Side-chain substitutions in a minibinder against YmfB

The target is YmfB, a Nudix-like NDP and NTP phosphohydrolase from Enterobacterales.

Target sequence: MFKPHVTVACVVHAQDKFLIVEETINGKALWNQPAGHLEANETLLQAAERELWEETGIRATPQHFIRMHQWLAPDNTPFLRFLFAIELSESVRH

Starting minibinder, 63 residues: LNPYRLLWLKFDKSKVPPGSTVIGLRRVSEKGDRLLYEVTFLDRKTGKLVKVRETVARSEEIR

This is the structural model for those sequences.
Amino acid sequence: MFKPHVTVACVVHAQDKFLIVEETINGKALWNQPAGHLEANETLLQAAERELWEETGIRATPQHFIRMHQWLAPDNTPFLRFLFAIELSESVRH
Amino acid sequence: LNPYRLLWLKFDKSKVPPGSTVIGLRRVSEKGDRLLYEVTFLDRKTGKLVKVRETVARSEEIR
């Protein structure tokens, strides 16, 4: 049975700015959009809202679906990534 | 543990048609403390993609 990882991600922007989450791994900064795995008992939109809150403290609902991307990670792990857009009126500082 | 820091990356709006929607962001390269990224916009009037490249210093923080 083929069971790809299902992830959600958000392009979050306000005016002329876009939100990036920066993760430092082994002294290297990695940039990602707010993102994470779909979990049991939630919709894709609920997953996007939950991951955004958990990673950034922002409460917002996706307004647009952009695309789904099917890809293989370097270790051949299969992924389905659902990308949404969130527009905010101003950038949020935490 | 939350290893994430928030960074709001600015782009030059003059390079983008009015009314465009952001549809993608990717990191192009990293050189020292500067990062090059590429933003992809959908021009909703024409349906064409517009790509803009911007550079940001790693020391910028918005969290």
């Amino acid at each position: 049975m083929f069971k790809p990882h299902v992830t959600v991600a958000c392009v979050v922007h306000a005016q002329d700015k876009f939100l990036i989450v920066e993760e430092t791994i082994n002294g290297k900064a990695l940039w990602n959009q707010p993102a994470g795995h779909l979990e049991a008992n939630e919709t894709l939109l609920q997953a996007a809202e939950r991951e955004l809150w958990e990673e950034t403290g922002i409460r917002a609902t996706p307004q647009h679906f952009i695309r789904m991307h099917q890809w293989l990670a370097p270790d051949n792990t299969p992924f389905l990534r659902f990308l949404f857009a969130i527009e905010l009126s101003e950038s949020v500082r935490h | 543990l939350n290893p994430y820091r928030l960074l709001w990356l600015k782009f030059d709006k003059s390079k983008v048609p009015p009314g465009s929607t952001v549809i993608g962001l990717r990191r192009v390269s990293e050189k020292g403390d500067r990062l090059l990224y590429e933003v992809t916009f959908l021009d909703r009037k024409t349906g064409k993609l517009v790509k803009v490249r911007e550079t940001v210093a790693r020391s910028e923080e918005i969290r």

The site centres on target residues Asp16 to Glu23, whose backbone pairs with the binder's first strand and the loop after it. Nearby lie the target's Trp31 and Ile66, on other strands, and Glu55 and Thr56, on a helix. All structures and binding outcomes here are computer predictions, not measurements. Each mutant is made from the best binder so far, called the incumbent, and compared with it.

1. Y37F removes the hydroxyl from a third-strand tyrosine that rests on target Trp31. Predicted binding is essentially unaffected. Phe37 has no steady partner, and binder Leu9 and Val56 also leave Trp31, which suggests that these contacts are dispensable in this setting. The starting design remains the incumbent.

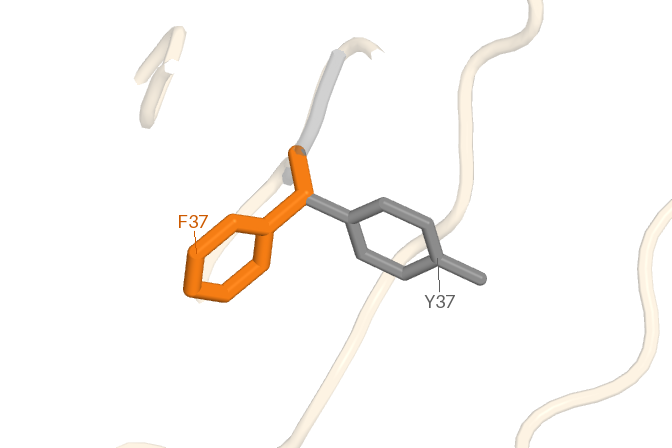
Y37F, with the old binder laid onto the new pose, the old side chain gray and the new one orange; target residues, blue in close-ups, are too distant to be drawn here. Dashes in these pictures mark polar contacts in a single prediction; the text follows the consensus of the predictions, so the two can differ.

2. Y4R and K10E alter the first strand, where Tyr4 lies against target Val21, Glu23 and Glu55, and Lys10 forms a salt bridge with target Asp16. The mutant shows parity with the incumbent in computed affinity and is set aside. Arg4 keeps the tyrosine's neighbours. Glu10 pairs with target Lys17 but sits near Asp16, so attraction and repulsion may cancel.

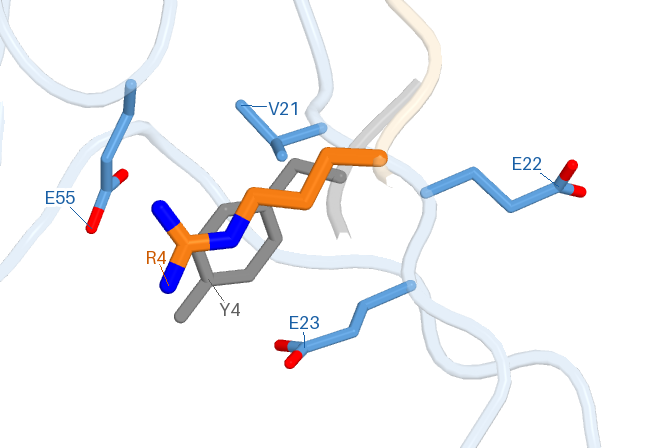
Y4R beside target Val21, Glu22, Glu23 and Glu55.

3. K10R and F11W replace that same lysine and the next residue, a loop phenylalanine touching target Asp16, Lys17 and Phe18. The modelled grip neither tightens nor loosens, and the incumbent stays. Arg10 preserves the salt bridge but approaches the like charge of Lys17. Trp11 covers the same residues as before without the backbone hydrogen bond to Asp16, so the extra bulk seems to buy nothing.

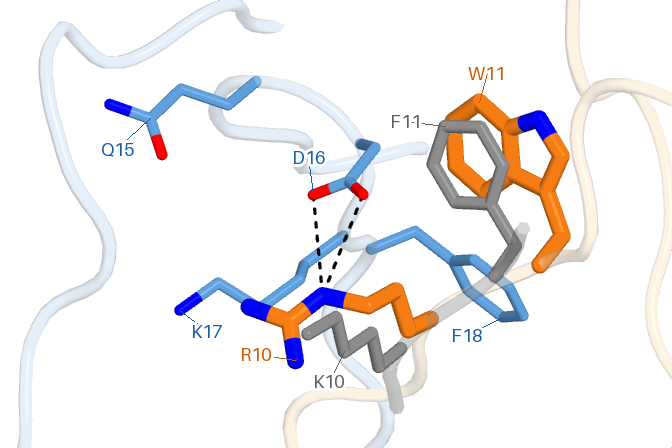
K10R and F11W with target Gln15, Asp16, Lys17 and Phe18.

4. I23Q and E30Q fall in the second strand, where Ile23 leans on target Ile66 and Glu30 has no lasting target contact. This mutant is predicted to bind better and becomes the incumbent. Gln23 makes a backbone hydrogen bond with target Arg67, while Gln30 bonds to the backbone of target Ala29 and meets target Trp31. Binder Arg27 and Arg58 also gain contacts with Trp31. The added hydrogen bonds may explain the gain, but neither substitution can be credited alone.

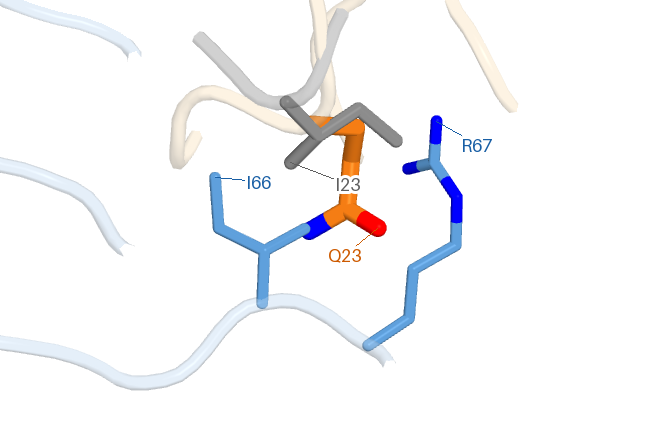
I23Q with target Ile66 and Arg67.

5. L6M and L9M exchange two first-strand leucines: Leu6 touches target Leu19, Thr56 and His94, and Leu9 touches target Ile20. The pair is a non-event for predicted binding and is not kept. Met6 additionally reaches target Ile58 and Arg93, while Met9 reproduces the leucine's contacts. A flexible hydrophobic chain apparently serves about as well as a branched one.

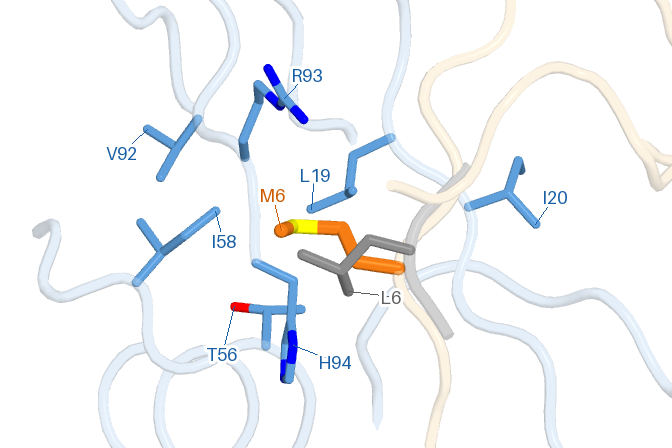
L6M among target Leu19, Thr56, Ile58, Arg93 and His94.

6. L9F and L25F enlarge leucines on the first and second strands. Both contact target Ile20, and Leu25 also meets target Phe18. Predicted binding suffers, so the leucines stay. The rings retain these partners, and Phe9 adds target Trp31. The contacts do not explain the loss, although two rings converging on Ile20 could be crowded.

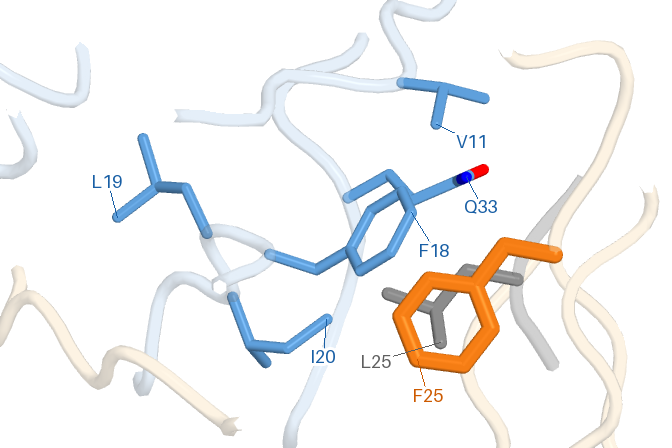
L25F with target Val11, Phe18, Leu19, Ile20 and Gln33.

7. F11V shrinks the loop residue that lies across target Asp16, Lys17 and Phe18. The mutant shows a large gain in computed affinity and takes over as incumbent. Binder Val11 keeps the backbone bond to Asp16 and confines its packing to Phe18. Farther away, binder Pro3 gains a backbone bond with target Thr24, and binder Val22 settles against target Val11 and His13. A compact side chain may let the whole strand seat better than either aromatic residue allows.

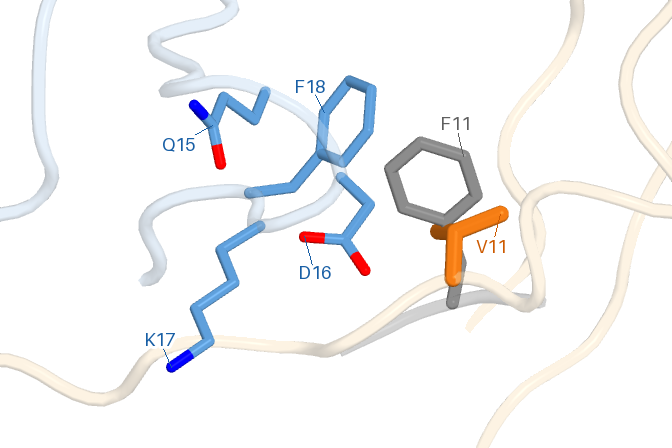
F11V beside target Gln15, Asp16, Lys17 and Phe18.

8. F41G deletes a third-strand ring that sits against target Phe18. The modelled grip loosens greatly, and the mutant is discarded. No reliable bound arrangement emerges, so new contacts cannot be described. Glycine probably leaves a hole in the hydrophobic cover over Phe18, and its flexibility may also destabilize the binder's sheet.

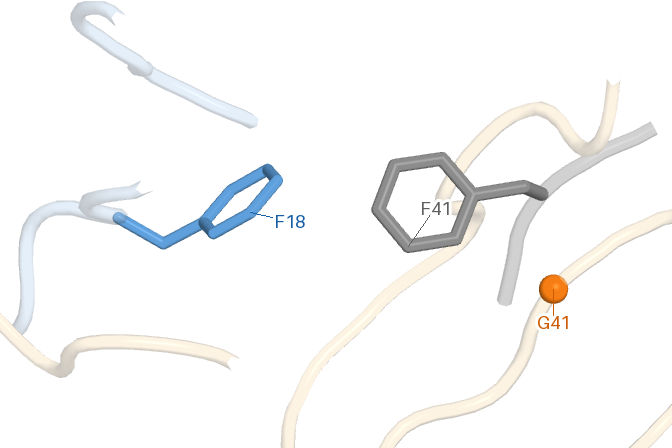
F41G with target Phe18.

9. R27F replaces a second-strand arginine that lies on target Trp31 and hydrogen-bonds to its backbone. The mutant is expected to bind about the same, and Arg27 is retained. Phe27 still contacts Trp31 but cannot make the hydrogen bond. Packing between the rings may make up for the lost polar interaction.

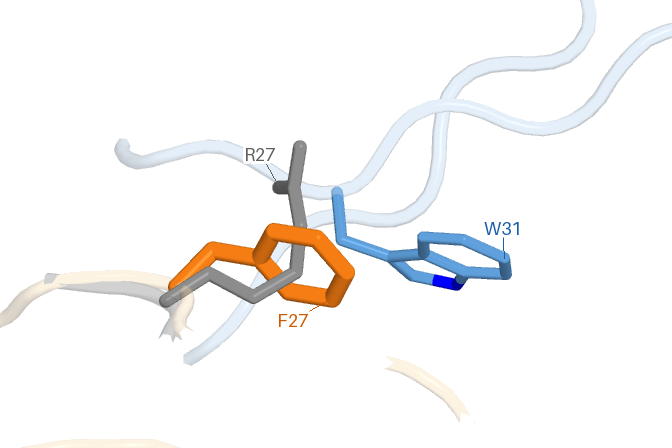
R27F with target Trp31.

10. R5P puts proline in the first strand, where Arg5 engages target Glu22 through backbone pairing, packing and a salt bridge. The result is a loss for predicted binding, and the incumbent stands. Pro5 keeps packing and a backbone bond, but the salt bridge disappears, as does the bond from binder Pro3 to target Thr24. Proline lacks both a charge and an amide hydrogen and fits strands poorly, any of which could matter.

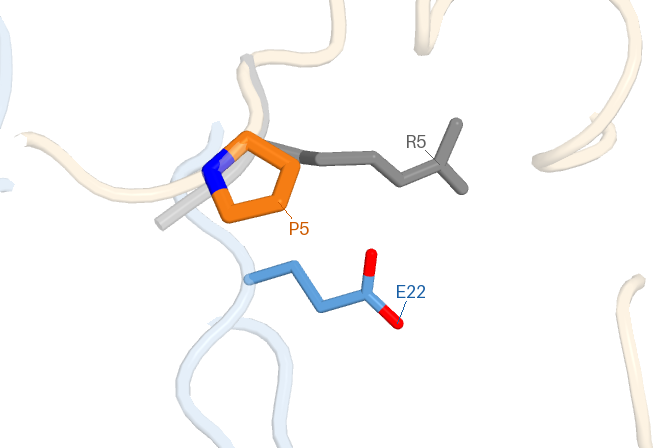
R5P with target Glu22.

11. V11A trims the binder valine resting on target Phe18, and Q23F replaces the glutamine bonded to target Arg67. Predicted binding suffers severely, and neither substitution is kept. Ala11 holds the valine's contacts, whereas Phe23 loses the hydrogen bond and only grazes target Ile66, Arg67 and Leu83. A poorly buried ring is a plausible cause, but alanine may also be too small, and this mutant cannot separate the two.

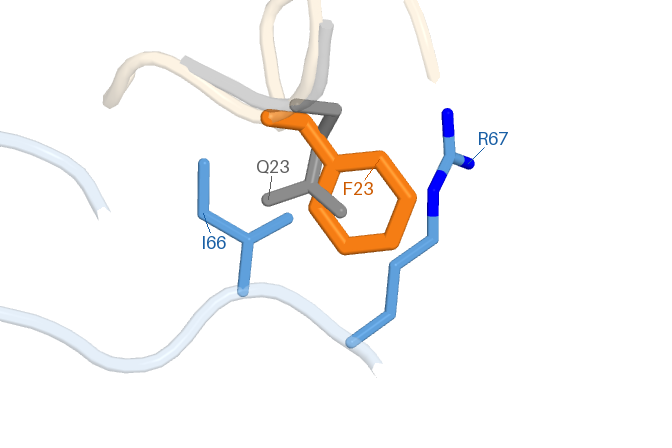
Q23F with target Ile66 and Arg67.

12. R27F and Y37F now come together. In the incumbent, Arg27 engages target Trp31, and Tyr37 touches target Ile20. The mutant shows a gain in computed affinity and becomes the incumbent. Both new rings meet Trp31, Phe37 keeps Ile20, and binder Leu25 joins it there, suggesting a more continuous hydrophobic patch. Each substitution is neutral alone, so they may cooperate, although the lone Y37F was made in the starting design and the intervening changes could also matter.

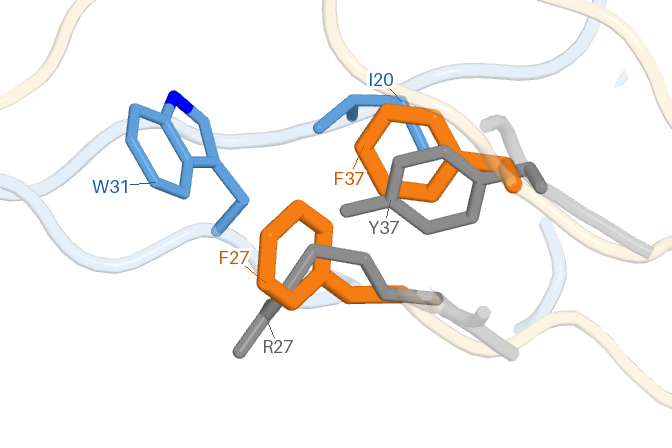
R27F and Y37F with target Ile20 and Trp31.

13. Y4K and L35R add positive charges in place of Tyr4, which lies against target Val21, Glu23 and Glu55, and third-strand Leu35, which touches target Trp31. The modelled grip loosens, and the incumbent is unchanged. Lys4 forms salt bridges with both glutamates, and Arg35 stays on Trp31, so the new contacts offer no obvious explanation. Binder Leu25 does leave target Ile20, and a charge at position 35 may disturb the hydrophobic patch.

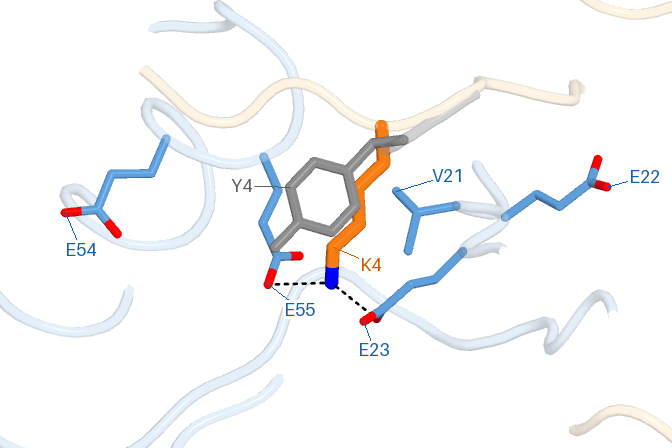
Y4K among target Val21, Glu22, Glu23, Glu54 and Glu55.

14. W8F reduces a first-strand tryptophan that spans target Lys17, Phe18, Leu19 and Val92, while L35W enlarges the leucine on target Trp31. This mutant is predicted to bind far worse and is dropped. Phe8 reaches only Lys17 and Leu19, and Trp35 abandons Trp31 for target Glu22 and Ala29. Packing appears to be weakened in both regions, and either substitution could dominate the loss.

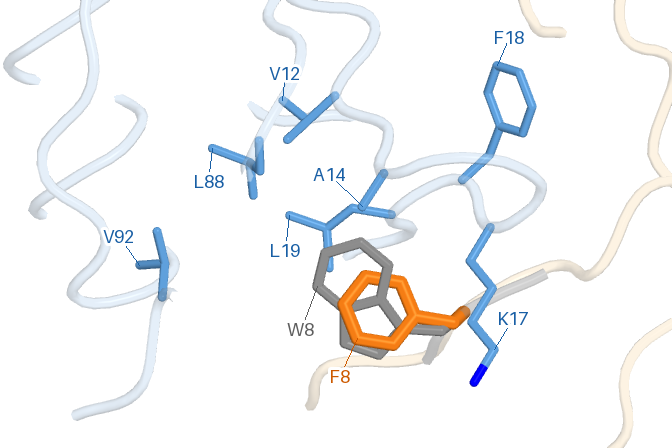
W8F with target residues including Lys17, Phe18, Leu19 and Val92.

15. L6F and L35Y put rings in place of Leu6, which contacts target Leu19, Thr56 and His94, and Leu35, on target Trp31. The pair is a loss for predicted binding and is not carried forward. Phe6 trades His94 for target Val21, which binder Tyr4 loses. Similarly, Tyr35 touches Trp31 while binder Phe27 comes away from it. Each larger side chain may be displacing a useful neighbour.

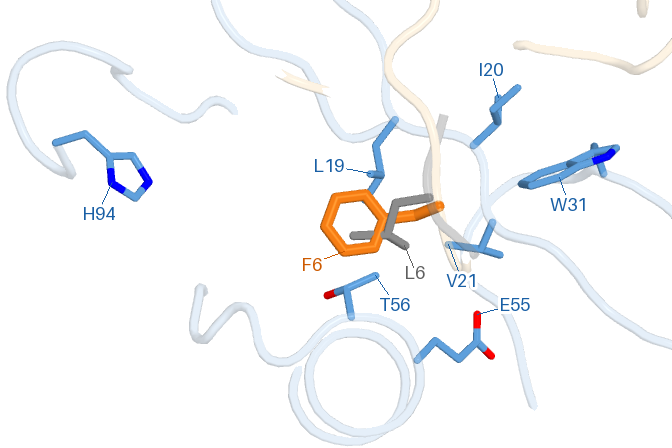
L6F with target residues including Leu19, Val21, Thr56 and His94.

16. Y4R, this time alone, replaces the tyrosine against target Val21, Glu23 and Glu55. Predicted binding is essentially unaffected, and Tyr4 stays. Arg4 keeps those neighbours and adds a salt bridge with Glu23 and a backbone bond with Glu55. The cost of stripping water from the charges may offset their attraction. Tolerance of arginine here hints, without proving it, that L35R is the costlier substitution in mutant 13.

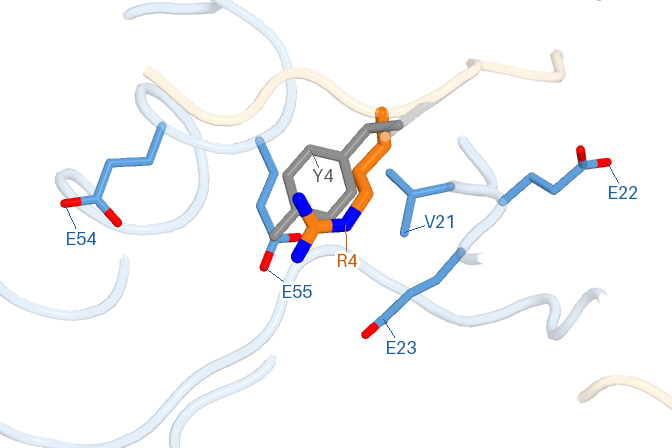
Y4R among target Val21, Glu22, Glu23, Glu54 and Glu55.

The best design overall is mutant 12, which carries F11V, I23Q, R27F, E30Q and Y37F. It is predicted to bind far better than the starting design, and its interface is modelled with confidence.

Final sequence: LNPYRLLWLKVDKSKVPPGSTVQGLRFVSQKGDRLLFEVTFLDRKTGKLVKVRETVARSEEIR

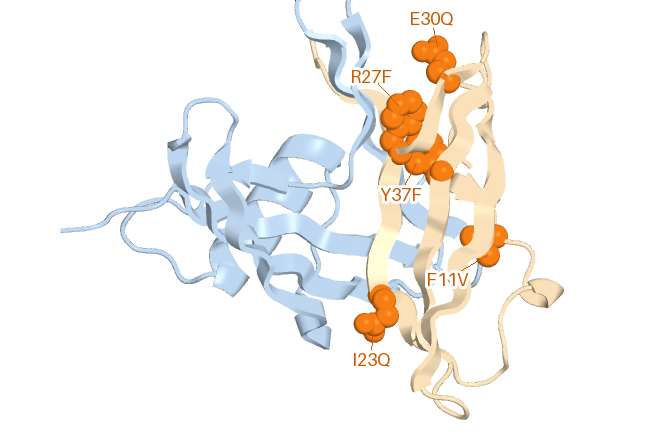
The whole final complex, with the target pale blue, the binder pale orange and the side chains that differ from the start as orange spheres.

The predictions favor a binder whose backbone, at positions 3, 5, 7, 9 and 11, pairs with target Thr24, Glu22, Ile20, Phe18 and Asp16. Along this stretch they favor arginine at 5 opposite Glu22, an aliphatic residue at 6, tryptophan at 8 and, most clearly, a compact valine at 11. Position 4 accepts tyrosine or arginine, and extra salt bridges there bring no evident benefit.

The rest of the interface is mainly hydrophobic. Binder Val22, Leu25, Val39 and Phe41 cover target Phe18, while binder Phe27, Leu35 and Phe37 surround target Trp31, with Leu25 and Phe37 also reaching target Ile20. Glutamines at binder positions 23 and 30 are favored as a pair.

The predictions argue directly against proline at 5 and glycine at 41. On the less certain evidence of double mutants, they also disfavor rings at 6, 9, 23 and 25, a smaller ring at 8, alanine at 11, and charged or aromatic residues at 35.